Engineer: The target is the iron-only hydrogenase system regulator: MKKVAVISAILEEPKECQFKFNEVVSGFKGIIKGRMGIPCEEEGVSIVCIAVVGEMDTINSLTGKLGNIPHVSVKTSISKKEV

The starting antibody Fv, numbered sequentially along each chain, is: VH: EVQLVESGGGLVQPGGSLRLSCAASGFTFSFYYMNWVRQAPGKGLEWVGEINNFFGFITTHYAESVKGRFTISRDDSKNSLYLQMNSLKTEDTAVYYCARLMSLDGPGGRLAVALDPWGQGTTVTVSS VL: DIVMTQTPLSLSVTPGQPASISCKSSQSLLKSDRKNYLNWVLQKPGQSPQRLIYEVSNRFSGVPDRFSGSGSGTDFTLKISRVEAEDVGVYYCMQLLKKSTFGQGTKLEIK

Co-folded model of the target and the binder:
């Protein structure tokens, strides 16, 4: 059963964690429908939103792997609609 | 093998322009901040600038000594980093290195950063 | 910009003897995550710079254990317990907290 979700993340030390963040995201290409990132340089963080459609277990795995990266704060909003 | 290879150095007159290239291989180029560092003859290392690609958003930063004259760019589809140098001065004479900002797992699972690898360098001489 | 100041700028050491290099930053390199953003880089004669130590005291793979780093905040030290001929070169401290800057370098020579 596929779900629609938005994963929001804040990279609080982008120079340290960007590589790992990119690596994790690249392993989930099959569920990613779009992404947008804005480097907030004066604040020293980077902000990203990732639109995903996929199985709930896969979305949760992506969320969990991103959240395990030091200096990454992640939250996932899941649509009530099933697809 | 992770490699960086610079090219494009040469002799140029003051006020001239030159474009340096850095070819990357052995890693996913688009994932990393990239840097230019230079070394004037008989002198120490001087950071020139950095460039990053964050989900298509390109950011650059420059040392004050080159700001407004140098432009760093990248073509991630070609795994290439560039340094466009305009309004060159004799004090820009140096070996120019490209270097990758690497994120690595440190002791205890902590992340750390370092410049690794460095290229072999390309020599720019600004002289009449 | 964060100014990095190394002392001494030149050091001549008898093989087998220790060496010590000081690096001072104009601002604290310690962030709230308890990390000091200070690395050491070595440039051997005729070569490109190479990684040596990250986060004050952590050796990269392949770096001999005779190299050690210490310090915090604004004061950092690189030590070589027994200098060998292969250690000749110029040692740079480097901060990665903001726009990267390097110390002036310390040239290590063998007597």
């Amino acid at each position: 059963m596929k779900k629609v979700a938005v994963i929001s993340a804040i990279l609080e030390e982008p120079k340290e964690c960007q590589f790992k963040f990119n690596e994790v995201v690249s392993g989930f290409k099959g569920i990613i429908k779009g992404r947008m990132g804005i480097p907030c340089e004066e604040e020293g963080v980077s902000i990203v939103c990732i639109a995903v459609v996929g199985e709930m277990d896969t979305i949760n795995s992506l969320t969990g792997k991103l959240g395990n990266i030091p200096h990454v704060s992640v939250k996932t909003s899941i649509s009530k609609k099933e697809v | 093998e992770v490699q960086l290879v610079e090219s494009g150095g040469g002799l140029v007159q003051p006020g001239g322009s030159l474009r340096l290239s850095c070819a990357a291989s052995g890693f996913t180029f688009s994932f990393y901040y990239m840097n230019w560092v230079r070394q004037a003859p008989g002198k120490g290392l001087e950071w020139v600038g950095e460039i990053n690609n964050f989900f298509g958003f390109i950011t650059t930063h420059y040392a004050e000594s080159v700001k407004g004259r140098f432009t760093i760019s990248r073509d991630d589809s070609k795994n290439s980093l560039y340094l466009q140098m305009n309004s060159l001065k004799t004090e820009d004479t140096a070996v120019y290195y490209c270097a990758r900002l690497m994120s690595l797992d440190g002791p205890g699972g902590r992340l750390a950063v370092a410049l690794d690898p460095w290229g072999q360098g390309t020599t720019v001489t600004v002289s009449s | 910009d964060i100014v990095m100041t190394q002392t001494p700028l030149s050091l001549s050491v008898t093989p087998g003897q220790p060496a010590s290099i000081s690096c001072k930053s104009s601002q604290s390199l310690l962030k709230s995550d308890r990390k000091n953003y200070l690395n050491w880089v070595l440039q051997k004669p005729g070569q490109s710079p190479q990684r040596l130590i990250y986060e004050v005291s952590n050796r990269f793979s392949g770096v001999p254990d005779r190299f050690s780093g210490s310090g915090s905040g604004t004061d950092f030290t690189l030590k070589i317990s027994r200098v060998e001929a292969e250690d000749v070169g110029v040692y740079y401290c480097m901060q990665l907290l903001k726009k990267s800057t390097f110390g002036q370098g310390t040239k290590l020579e063998i007597k």

Analyst: Every structure and outcome here is a computed view of the interface, not a laboratory measurement.

Engineer: Does light Y37→R leave affinity intact?

Analyst: Predicted affinity actually increases. In CDR-L1, the tyrosine lies against target E16 and hydrogen-bonds to it, while arginine forms salt bridges with both E13 and E16. Positive charge plausibly suits this acidic patch, at least in this design. The mutant becomes the parent, the best design so far.

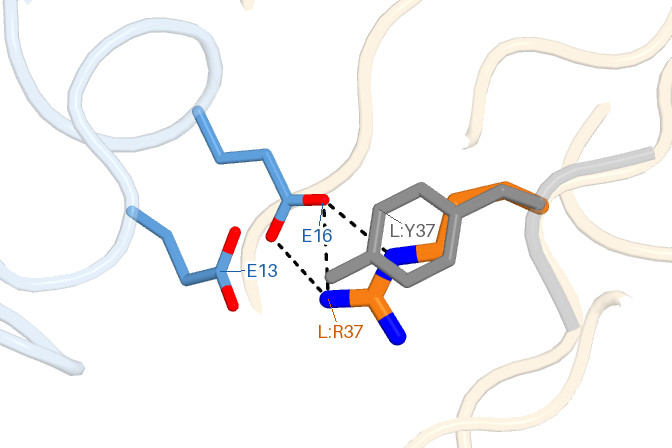
Light Y37→R is shown by target E13 and E16, with the old side chain gray, the new one orange and target residues blue. Here and below, any dashes link polar atoms that lie close in one sampled model; some don't hold up in repeat predictions, and the text doesn't count them.

Engineer: Rate heavy F31→Y and N53→Y with light D33→Y and R37→Y.

Analyst: Harmful, the prediction suggests. Heavy Y31 adds a hydrogen bond to target S26, and heavy 53 still only grazes Q18. Light Y33 loses the hydrogen bond to target H71, and light Y37 gives up the salt bridges. Those losses may matter, but this step isolates no mutation. The parent stays.

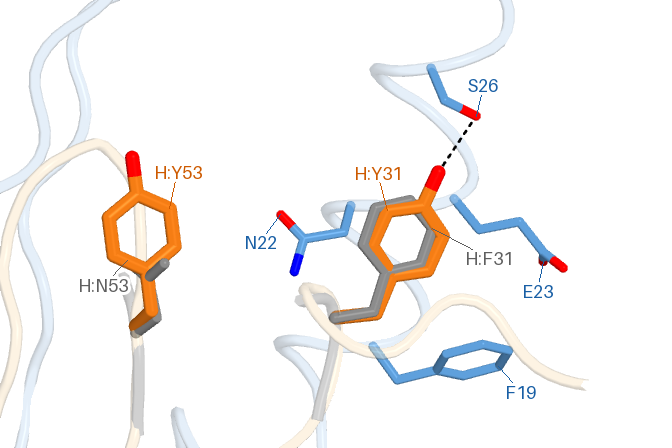
Heavy F31→Y and N53→Y are shown with target F19, N22, E23 and S26.

Engineer: Could heavy F55→Y give a tighter hold?

Analyst: No, the modelled hold stays similar. Either ring at this CDR-H2 position rests on target strand residues R35, G37 and V48. Tyrosine loses contact with F21 and gains no hydrogen bond. The parent keeps phenylalanine.

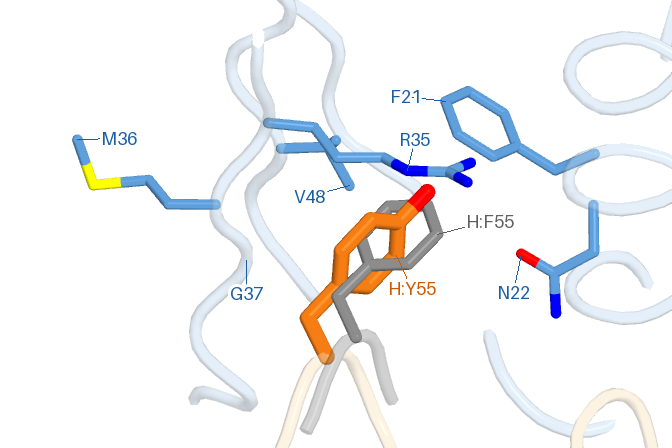
Heavy F55→Y is shown among target F21, R35, G37 and V48.

Engineer: Does heavy F54→W leave the target more firmly bound?

Analyst: Yes, more firmly, as modelled. Tryptophan keeps this CDR-H2 position's contacts with target L11, Q18, G37, I38 and S46, and also reaches F21, P39 and V48. It hydrogen-bonds to the I47 backbone too. The larger ring, with its NH donor, probably fills this site better. It is carried forward.

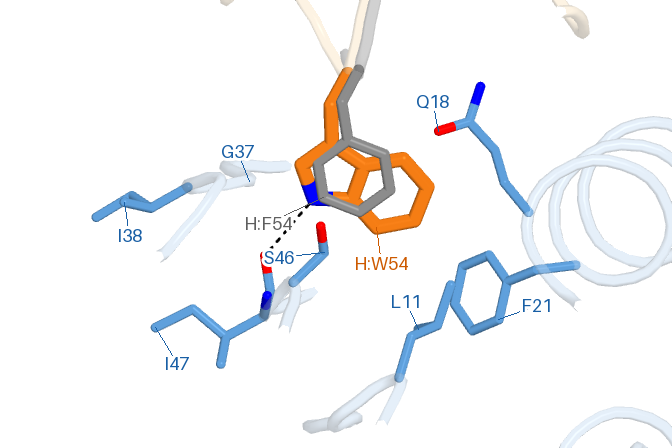
Heavy F54→W is shown among target L11, Q18, F21, I38 and I47.

Engineer: Is heavy Y32→H with G106→A likely to harm binding?

Analyst: No, the pair is predicted to help. Histidine in CDR-H1 leans on target F19 as tyrosine does, and heavy 106 in CDR-H3 has no lasting target contact either way. The contacts don't explain the gain. Both mutations join the parent.

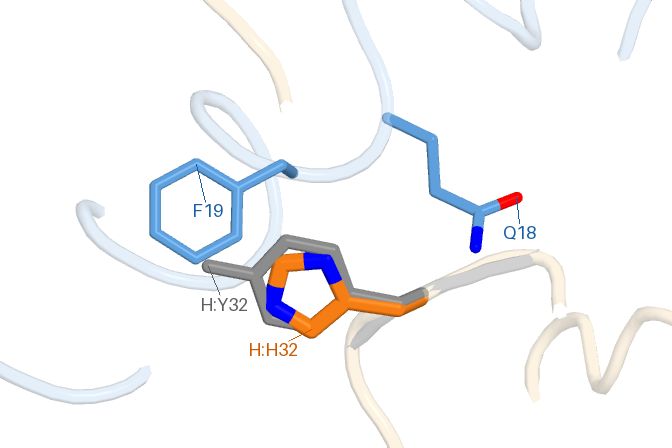
Heavy Y32→H is shown beside target Q18 and F19.

Engineer: Do heavy N53→R, F55→Y and A114→V with light N58→K impair binding?

Analyst: No, they improve predicted binding. Heavy 53 goes from grazing target Q18 to a backbone hydrogen bond with it. Heavy Y55 again loses target F21, while heavy V114 and light K58 make no steady contact. Elsewhere, heavy F31 gains a backbone hydrogen bond with target N22, and heavy Y33 and M102 reach target P14 and F19, respectively. No single mutation can take the credit, and all four are kept.

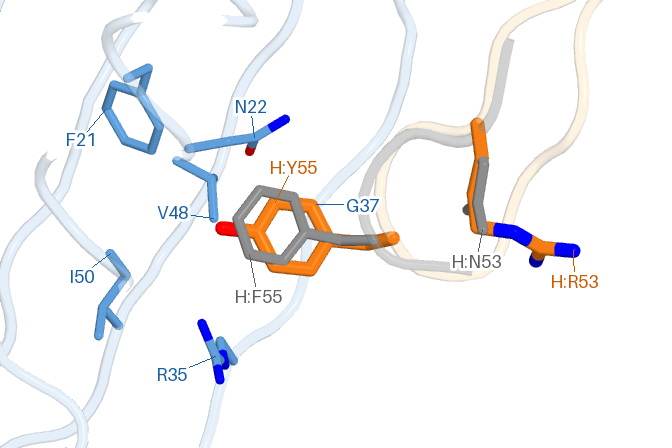
Heavy F55→Y and N53→R are shown with target F21, N22, R35 and V48.

Engineer: Does light K98→Q leave affinity intact?

Analyst: Yes, computed affinity is intact. Lysine and glutamine in CDR-L3 both make a backbone hydrogen bond with target K15, so the charge seems dispensable. The parent retains lysine.

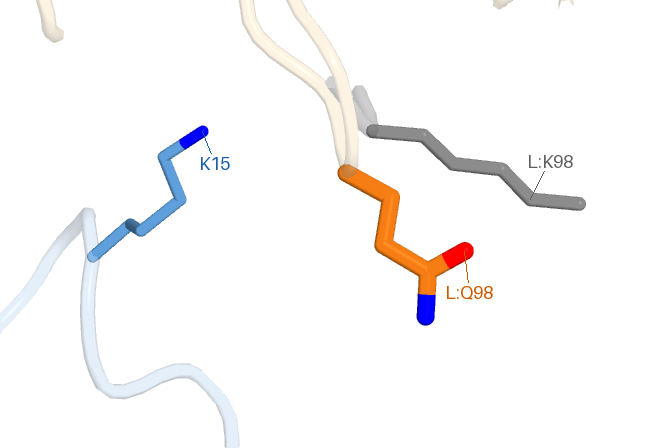
Light K98→Q is shown beside target K15.

Engineer: How do you rate heavy E50→R?

Analyst: Most likely harmful to modelled binding. The CDR-H2 glutamate forms a salt bridge with target K15, whereas arginine puts a positive charge against that lysine and probably repels it. The backbone hydrogen bonds of heavy R53 and light K98 also disappear. Glutamate stays.

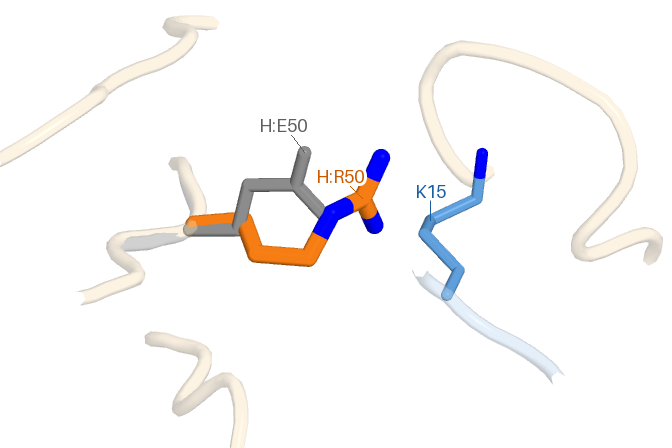
Heavy E50→R is shown beside target K15.

Engineer: Could heavy F31→S, E50→Q, T59→H and S103→W tighten the hold?

Analyst: No, the predicted hold is far looser. In the parent, heavy F31 covers the target helix around F19, heavy E50 pairs with K15, heavy T59 touches P39 and E41, and heavy S103 bonds to the E16 backbone. The mutant cannot be placed reliably on the target, so its contacts and the cause remain uncertain. It is dropped.

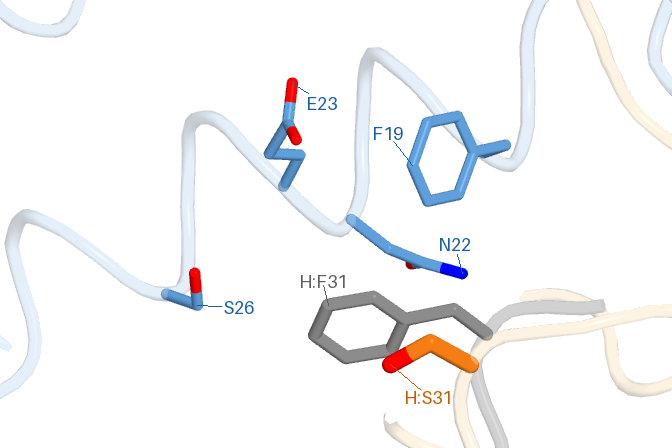
Heavy F31→S, overlaid on the parent's pose, is shown with target F19, N22, E23 and S26.

Engineer: Is the target bound more firmly with heavy F31→D, W54→F and Y55→I plus light L96→P?

Analyst: No, far less firmly in the prediction. Heavy D31 keeps target F19 but loses N22, E23 and S26. Heavy F54 lacks the bond to target I47, and heavy I55 trades G37 and V48 for M36. Light P96 and L97 gain backbone hydrogen bonds with target K15. Reduced aromatic packing may outweigh that gain, though the mutations' effects can't be separated. The parent stands.

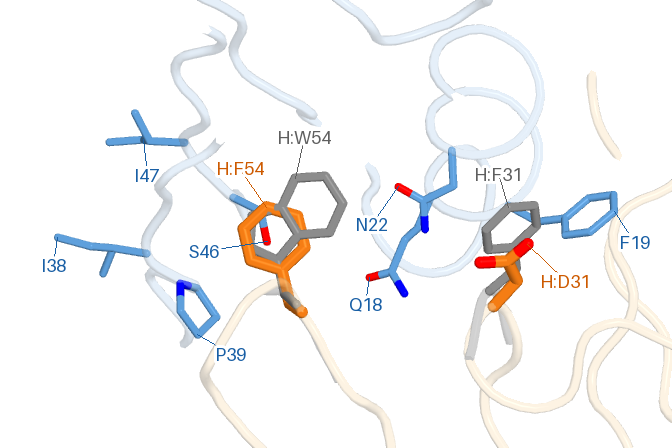
Heavy W54→F and F31→D are shown with target Q18, F19, N22, I38 and I47.

Engineer: Is heavy V113→R likely to be harmful?

Analyst: Yes, binding is expected to weaken. The CDR-H3 valine rests against target E16. Arginine adds salt bridges to E13 and E16 but also presses on K15, and heavy R53 and light K98 lose their backbone hydrogen bonds. Its bulk may disturb the interface more than the charge pairs repay. Valine stays.

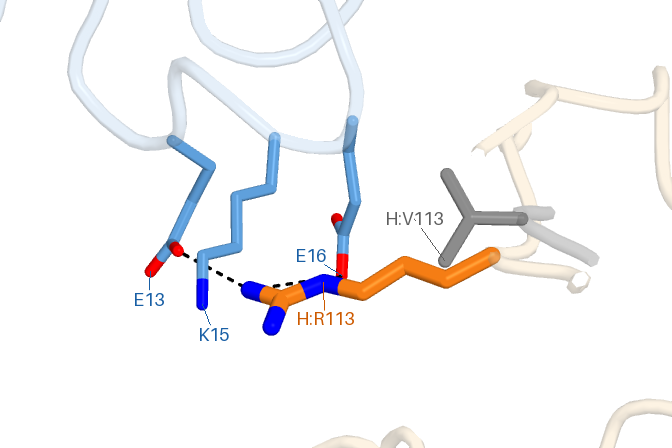
Heavy V113→R is shown with target E13, K15 and E16.

Engineer: Does heavy T59→N with light K98→W impair binding?

Analyst: Yes, computed binding is impaired. Heavy N59 in CDR-H2 still touches target P39 and E41, but light W98 loses the backbone hydrogen bond with target K15. That is a plausible cause, though this step doesn't isolate it. Neither is kept.

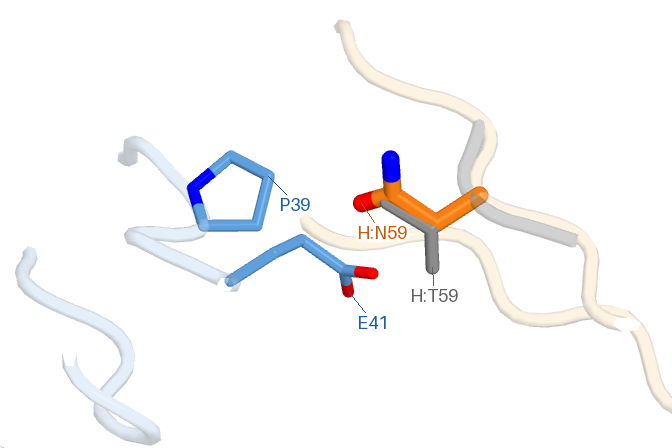
Heavy T59→N is shown beside target P39 and E41.

Engineer: Does heavy R110→V leave affinity intact?

Analyst: Yes, predicted affinity is about the same. This CDR-H3 arginine only brushes target P70, and valine makes no steady contact, so there seems little to lose. The parent is unchanged.

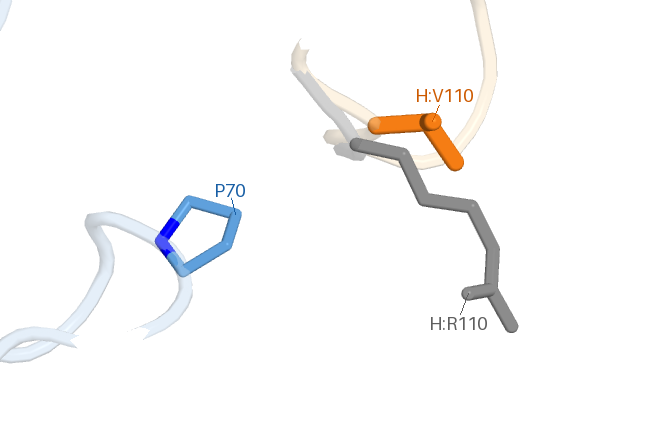
Heavy R110→V is shown with target P70.

Engineer: Rate light R37→Y on its own.

Analyst: Most likely neutral, by the prediction. A hydrogen bond to target E16 replaces the salt bridge. In this parent the arginine no longer bridges to E13, which may be why its earlier advantage fades. Arginine stays.

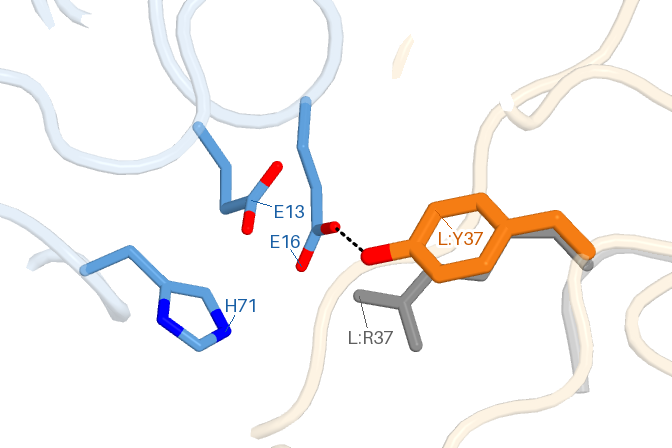
Light R37→Y is shown with target E13, E16 and H71.

Engineer: Could heavy D105→W give a tighter hold?

Analyst: No, the computed hold is similar. This CDR-H3 position exchanges a salt bridge with target K20 for packing against K20 and P70, apparently an even trade. The parent keeps aspartate.

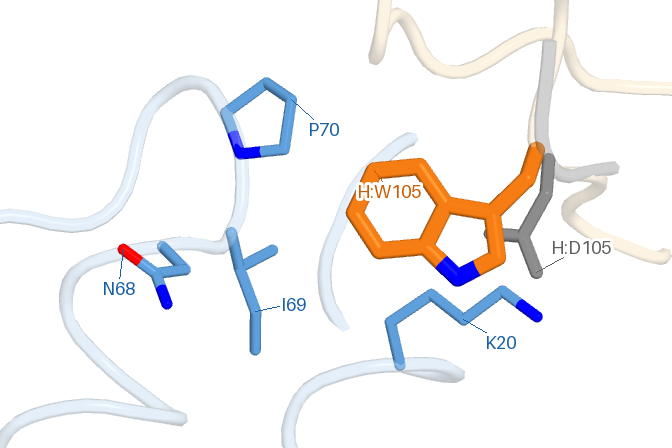
Heavy D105→W is shown with target K20, I69 and P70.

Engineer: Does heavy W54→Q bind the target more firmly than the parent does?

Analyst: No, far less firmly, as modelled. Glutamine hydrogen-bonds to target S46 but loses the ring's broad packing and its bond to I47. Heavy R53 also loses its bond with target Q18. A smaller polar side chain probably leaves this largely nonpolar site underfilled. Tryptophan stays.

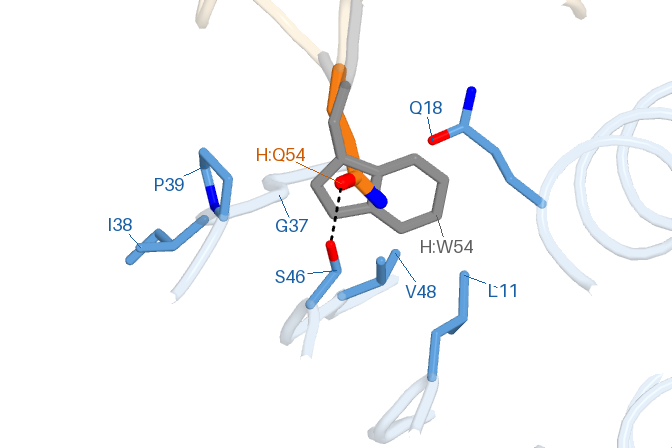
Heavy W54→Q is shown among target L11, Q18, I38, S46 and V48.

Engineer: Are heavy N52→S and T59→Q with light K31→L and K98→E likely to be harmful?

Analyst: Yes, predicted binding falls. Heavy S52 loses the hydrogen bond to target Q18, and heavy Q59 keeps P39 but loses E41. Light L31 gives up the salt bridge to target E13, and light E98 the backbone bond with K15. These losses may add up, but their shares are unknown. The parent stays.

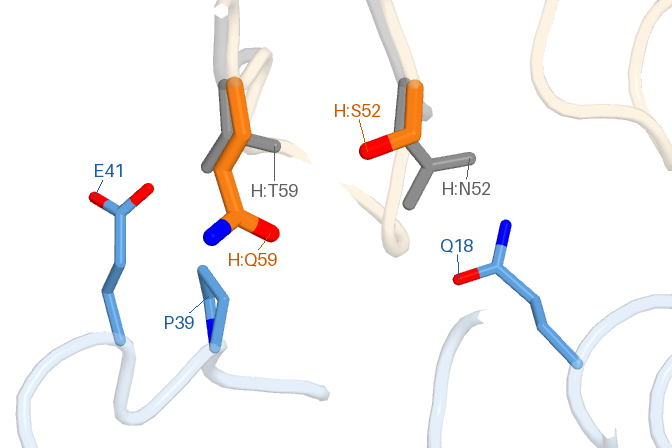
Heavy T59→Q and N52→S are shown with target Q18, P39 and E41.

Engineer: Which design is best overall?

Analyst: The parent from step six, predicted to bind far better than the start, with a confidently modelled interface. It carries heavy Y32→H, N53→R, F54→W, F55→Y, G106→A and A114→V, plus light Y37→R and N58→K.

Its sequence is: VH: EVQLVESGGGLVQPGGSLRLSCAASGFTFSFHYMNWVRQAPGKGLEWVGEINRWYGFITTHYAESVKGRFTISRDDSKNSLYLQMNSLKTEDTAVYYCARLMSLDAPGGRLAVVLDPWGQGTTVTVSS VL: DIVMTQTPLSLSVTPGQPASISCKSSQSLLKSDRKNRLNWVLQKPGQSPQRLIYEVSKRFSGVPDRFSGSGSGTDFTLKISRVEAEDVGVYYCMQLLKKSTFGQGTKLEIK

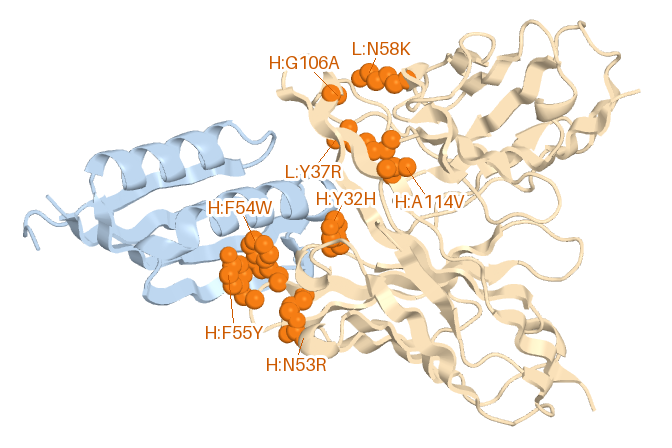
The whole final complex is shown with the target pale blue, the binder pale orange and side chains that differ from the start as orange spheres.

Engineer: What does this target want from a binder?

Analyst: The predictions most clearly favor tryptophan at heavy 54, spread across the target's strands and bonded to the I47 backbone. Beside it, heavy 55 accepts phenylalanine or tyrosine. They also favor an acid at heavy 50 facing target K15, and compact valine over arginine at heavy 113.

Combined mutations suggest, less certainly, keeping an aromatic at heavy 31 on the target's F19 helix, heavy N52 on target Q18, and light K31 by target E13. Lysine or glutamine serves at light 98. Arginine at light 37 helps or matches tyrosine, depending on the parent, while heavy 105 and 110 tolerate the swaps tried.

The predictions disfavor shrinking heavy 54 or crowding target K15 with arginine, even when that brings new salt bridges nearby.